# Mutating a nanobody against a Streptomyces recombinase domain

The nanobody covers a surface of helices and strands on a resolvase/invertase-type recombinase catalytic domain-containing protein from Streptomyces. One helix presents leucines among basic side chains. Beside it, strands offer backbone hydrogen-bonding groups and join another helix in a nonpolar patch.

Target sequence: MRPPSGTPLAFIYDRCATDRKVILRLRLDACRAQAEELGWEIAGEWVDDGDNALTNDRRPAFDSMCDVMAEYGRARLVLCLVHDWDRIARDGIASSVLRRRVMLAGGHCETASGESDDHAPGALATPSVRVP

Starting nanobody: QVQLVESGGGLVQAGGSLRLSCAASGLTFSSYALGWFRQAPGKEREFVAAITRVGITEYADSVKGRFTISRDNSKNTQYLQMNSLKPEDTAVYYCAAGPYLPKYFTDDVDYWGQGTQVTVSS

Numbering is sequential along each chain rather than by an antibody scheme. All structures and binding effects are computed, not measured, and may be mistaken.

In the starting binder's CDR2 loop, Thr52 rests on target Ala43, Val54 on target Leu9, and Ile56 in the nonpolar patch. In CDR3, Tyr104 lies against target Val47 and Phe105 covers the helix leucines, while Asp107 and Asp108 pair with target arginines.

1. Pro102Asp + Phe105Tyr + Asp108Gln alters CDR3, where Pro102 touches target Arg32, Phe105 lies on target Leu24, Arg25 and Leu28, and Asp108 forms salt bridges with both arginines. Predicted affinity decreases, and the starting design stays. The variant has no reliable pose, so the lost charge at 108 is only one possible cause.

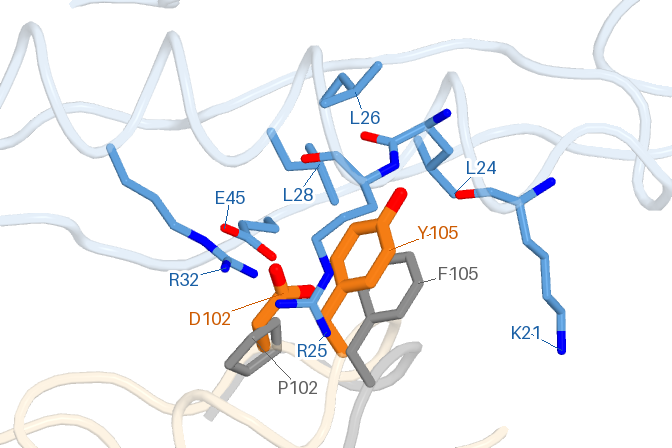
Phe105Tyr and Pro102Asp are overlaid on the earlier pose near target Leu24, Arg25 and Arg32, with old side chains gray, new ones orange and target residues blue. Each close-up shows one of several predicted models, with close polar atoms joined by dashes; the description keeps to bonds found in a majority of the models.

2. Tyr100Thr + Tyr104Asp + Phe105Trp replaces aromatic residues that touch target Ile42, Val47 and the helix leucines, respectively. The calculation strongly disfavors the variant and cannot place it with confidence. Removing tyrosine rings while enlarging a neighbor may spoil the loop's fit.

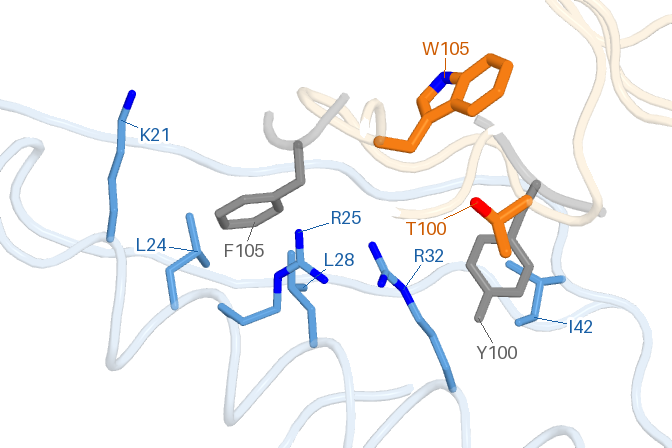
Phe105Trp and Tyr100Thr are overlaid on the earlier pose near target Leu24, Leu28 and Ile42.

3. Glu58Gln changes a CDR2 residue that only grazes target Glu45 and Trp46. Predicted affinity rises sharply, making this the best design so far. Gln58 hydrogen-bonds to the backbone of target Glu45 and rests against Trp46; binder Ile56 also gains target Trp46, and binder Tyr104 gains target Leu24. The amide probably suits this strand because it can donate a hydrogen bond, which a carboxylate cannot, and brings no negative charge near the target glutamate.

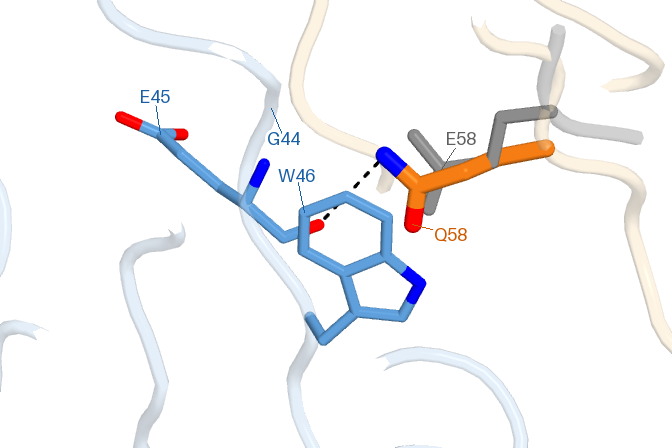
Glu58Gln is shown beside target Gly44, Glu45 and Trp46.

4. Ile56Trp + Tyr100Gly + Tyr104Trp spans both loops. Ile56 now sits among target Phe11, Ala43, Trp46, Val68 and Tyr72. Tyr100 touches target Arg32 and Ile42 and hydrogen-bonds to Glu36, while Tyr104 hydrogen-bonds to target Asp49. The combination is expected to reduce affinity greatly. No dependable pose emerges, leaving crowding by the tryptophans and loosening by glycine as guesses.

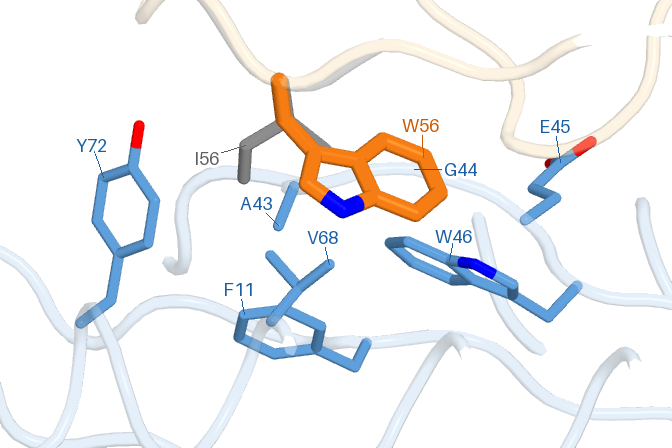
Ile56Trp is overlaid on the earlier pose among target Phe11, Trp46, Val68 and Tyr72.

5. Gly55Ser + Ile56Lys + Tyr100Phe changes a glycine that brushes target Tyr72, the isoleucine in the nonpolar patch, and the tyrosine bonded to target Glu36. Predicted affinity falls steeply. The pose is uncertain, but burying lysine's charge among nonpolar side chains would plausibly be costly.

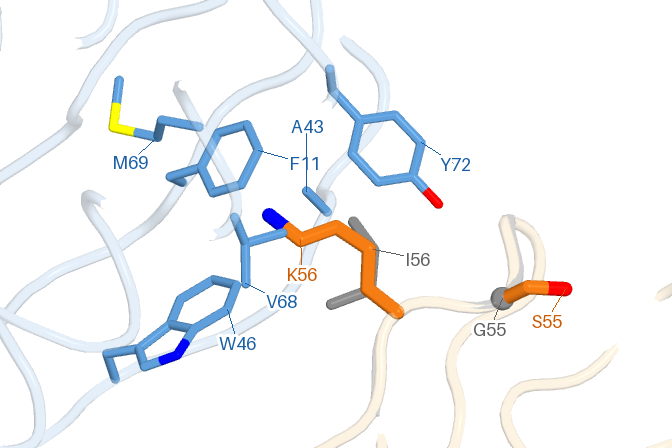
Ile56Lys and Gly55Ser are overlaid on the earlier pose near target Trp46, Val68 and Tyr72.

6. Asp107Glu lengthens a CDR3 side chain that forms a salt bridge with target Arg25. It is expected to enhance affinity and is carried forward. Glu107 makes only marginal contact with that arginine in this model, so the contacts do not explain the gain.

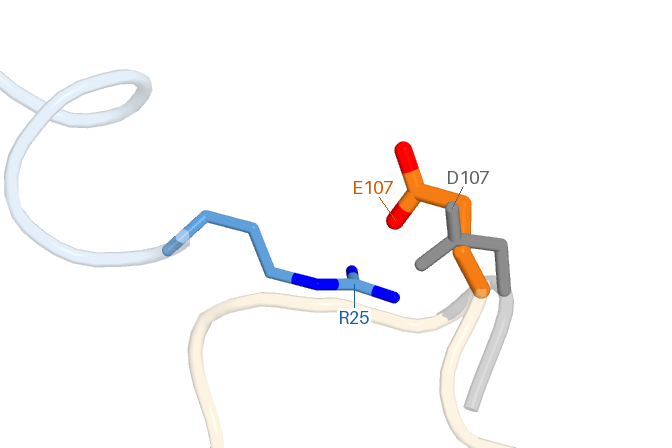
Asp107Glu is shown with target Arg25.

7. Pro99Lys places a positive charge at a CDR3 position with no consistent target contact. Predicted affinity is about unchanged, and proline stays. Lys99 forms a salt bridge with target Glu36, which may only repay the cost of ordering and desolvating a flexible side chain.

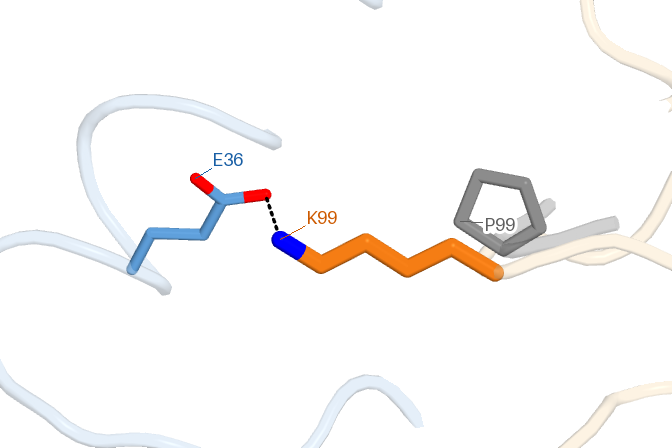
Pro99Lys is shown with target Glu36.

8. Ile56Leu moves a branch in the side chain lying against target Phe11, Ala43, Trp46, Val68 and Tyr72. The mutation is strongly disfavored by the calculation. Leu56 loses target Phe11 and Trp46. Elsewhere in the binder, Gln58 loses target Trp46, Phe105 loses target Leu28, and Val54 trades target Leu9 for Tyr72. Since size and hydrophobicity hardly change, the patch probably prefers branching at the beta carbon, next to the backbone.

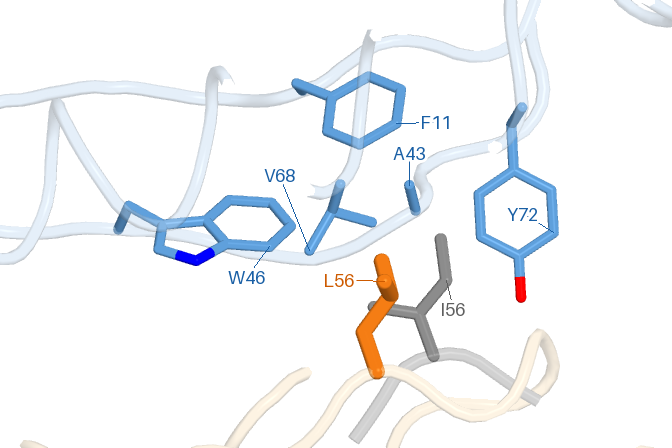
Ile56Leu is shown among target Phe11, Ala43, Trp46, Val68 and Tyr72.

9. Lys103Arg exchanges basic residues at a CDR3 position that makes no lasting contact with the target. The calculation is essentially indifferent, and lysine is retained. Arg103 finds no steady partner either, which probably accounts for the result.

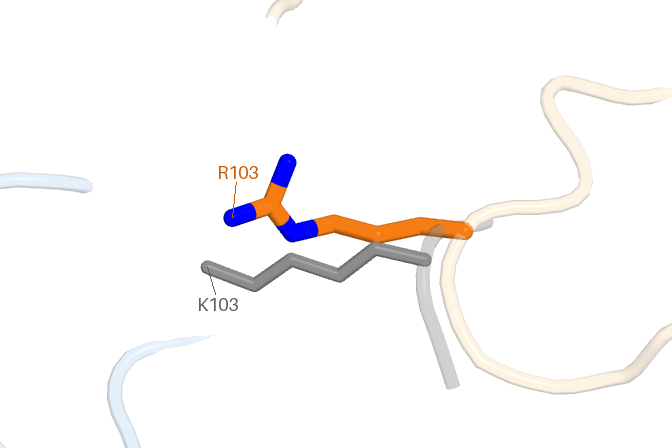
Lys103Arg is shown with no target residue near enough to draw.

10. Ile56Thr + Pro102Leu + Phe105Tyr alters the isoleucine in the nonpolar patch, a proline that skims target Arg32 and Glu45, and the ring on the helix leucines. Predicted affinity decreases greatly. Thr56 scarcely reaches target Trp46 and Val68, Leu102 has no stable partner, and Gln58 loses its packing. Tyr105 hydrogen-bonds to the backbone of target Lys21 and Arg25 but leaves Leu28. Threonine may be too polar for the patch despite its beta branch, although its effect is not isolated.

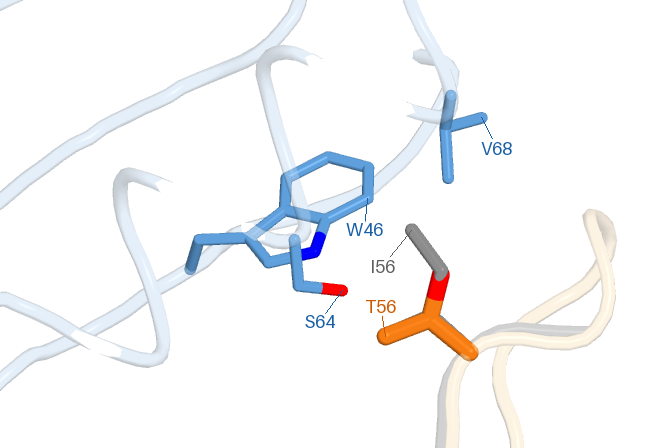
Ile56Thr is shown near target Trp46, Ser64 and Val68, with the old binder overlaid on the new pose.

11. Gln58Val replaces the amide that bonds to the backbone of target Glu45 and leans on Trp46. This is expected to hurt badly. Val58 makes no sustained contact, although binder Pro102 now touches target Glu45. Valine is probably too short, and its side chain cannot supply the hydrogen bond.

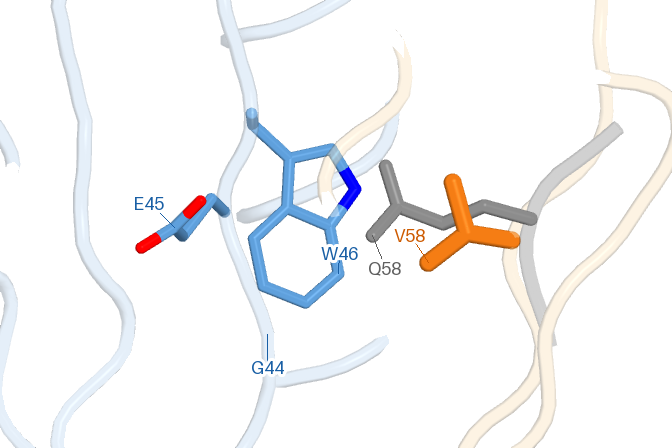
Gln58Val is shown beside target Gly44, Glu45 and Trp46.

12. Gly55Asp + Pro99Lys + Glu107Asp changes lightly engaged positions: Gly55 grazes target Tyr72, Pro99 has no regular partner, and Glu107 brushes target Arg25. Predicted affinity stays roughly level, and the variant is set aside. Asp55 remains peripheral, while Lys99 and Asp107 form salt bridges with target Glu36 and Arg25, respectively. These pairs may add little, or the mutations may offset one another.

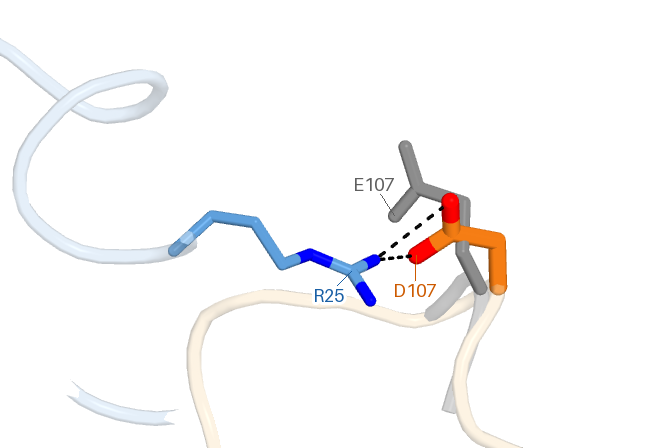
Glu107Asp is shown with target Arg25.

13. Pro102Asn + Lys103Arg + Asp108Glu changes the proline skimming target Arg32 and Glu45, the unpaired lysine, and the acid bridging target Arg25 and Arg32. Predicted affinity increases, and all three mutations enter the best design so far. Asn102 hydrogen-bonds to target Glu45, and Arg103 pairs with target Asp49. Glu108 keeps its bridges and lies against target Arg25, though close to the like-charged Asp29. Lys103Arg was neutral alone, so its new pairing may depend on the neighboring changes; no single mutation can be credited.

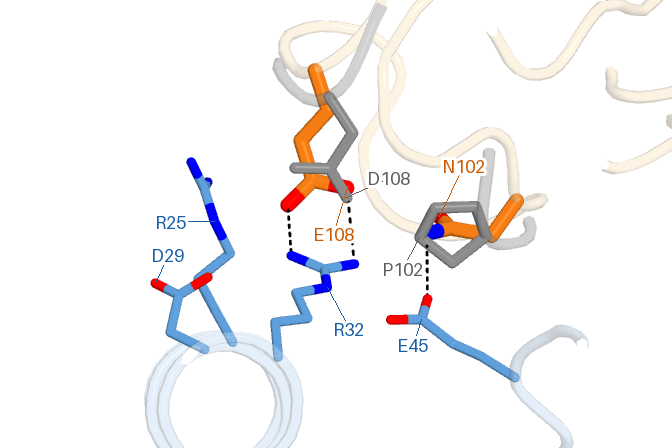
Asp108Glu and Pro102Asn are shown with target Arg25, Asp29, Arg32 and Glu45.

14. Val54Ile + Tyr100Phe + Glu107Asp changes a valine on target Leu9 and Glu41, a tyrosine on target Arg32 and Ile42, and a glutamate that now pairs with target Arg25. Little change in affinity is predicted, and none of the mutations is kept. Phe100 and Asp107 preserve those contacts, while Ile54 loses target Glu41 and Glu108 loses its packing against target Arg25. Similar chemistry probably keeps the interface roughly equivalent.

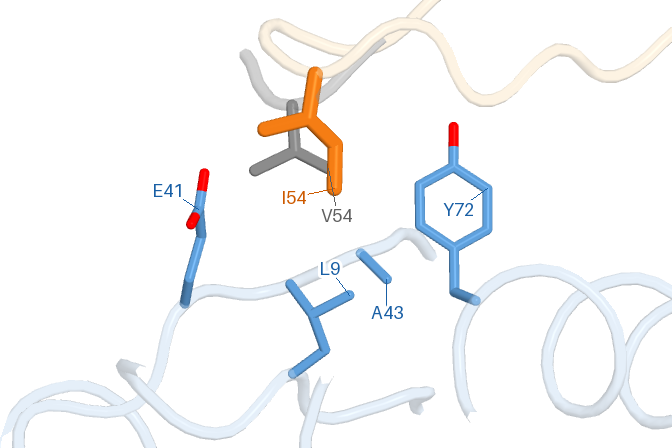
Val54Ile is shown near target Leu9, Glu41, Ala43 and Tyr72.

15. Ile56Val + Tyr100His + Glu107Asp shortens the side chains in the nonpolar patch, on target Arg32 and Ile42, and opposite target Arg25. The variant is favored by the calculation and becomes the best design so far. Val56 retains the patch except for target Phe11, His100 touches only target Arg32, and Asp107 keeps the salt bridge. Binder Val54 gains a backbone hydrogen bond to target Tyr72, while Glu108 loses its packing on target Arg25. Valine fits the inferred preference for a nonpolar beta branch, but the source of the gain is unresolved.

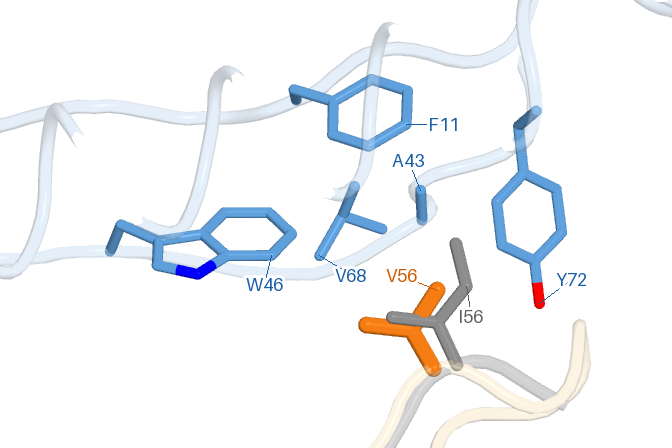
Ile56Val is shown among target Phe11, Ala43, Trp46, Val68 and Tyr72.

16. Phe105Asp puts an acid in place of the ring now resting on target Lys21, Leu24 and Arg25. Predicted affinity falls sharply, so phenylalanine stays. Asp105 forms a salt bridge with target Arg25, but binder Asp107 loses its own. Binder Glu108 settles against that arginine and approaches the like charge of target Glu45. The mutation apparently gives up nonpolar packing merely to compete for an arginine that is already paired.

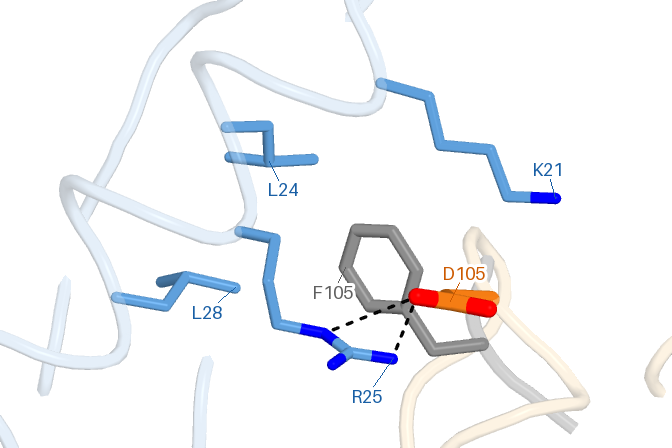
Phe105Asp is shown beside target Lys21, Leu24, Arg25 and Leu28.

The best design overall is variant 15, with predicted affinity far above the start and a confidently modelled interface. It carries Ile56Val + Glu58Gln + Tyr100His + Pro102Asn + Lys103Arg + Asp108Glu, with position 107 back at aspartate.

Final nanobody: QVQLVESGGGLVQAGGSLRLSCAASGLTFSSYALGWFRQAPGKEREFVAAITRVGVTQYADSVKGRFTISRDNSKNTQYLQMNSLKPEDTAVYYCAAGPHLNRYFTDEVDYWGQGTQVTVSS

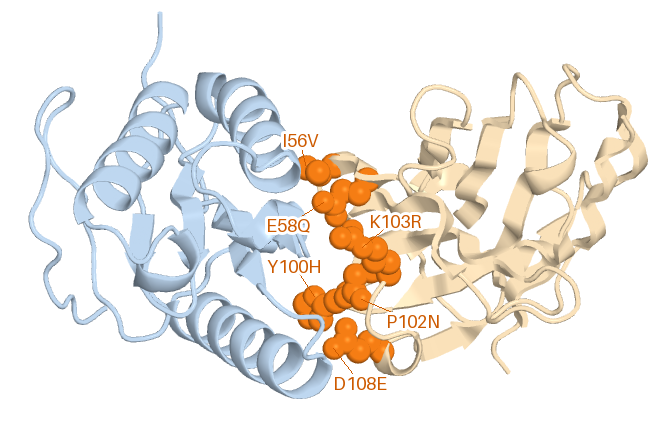
The final complex shows the target in pale blue and the binder in pale orange, with side chains that differ from the start as orange spheres.

In the binder's CDR2, the predictions favor glutamine at 58, able to bond to the backbone of target Glu45 and lie against Trp46. At binder position 56 they favor isoleucine or valine for the nonpolar patch. Leucine there is strongly disfavored, as are the tested combinations containing tryptophan, lysine or threonine.

In CDR3, they favor phenylalanine at 105 against target Leu24, and acids at 107 and 108 facing target Arg25 and, for 108, Arg32. Binder Arg103 and Tyr104 engage target Asp49, though their separate contributions are uncertain, and position 100 accepts several aromatic rings.

The calculations argue against an acid or a short nonpolar residue at 58, and against trading the ring at 105 for a charge. An added salt bridge does not by itself raise predicted affinity here, whereas closely fitted packing and the backbone hydrogen bond appear worth preserving.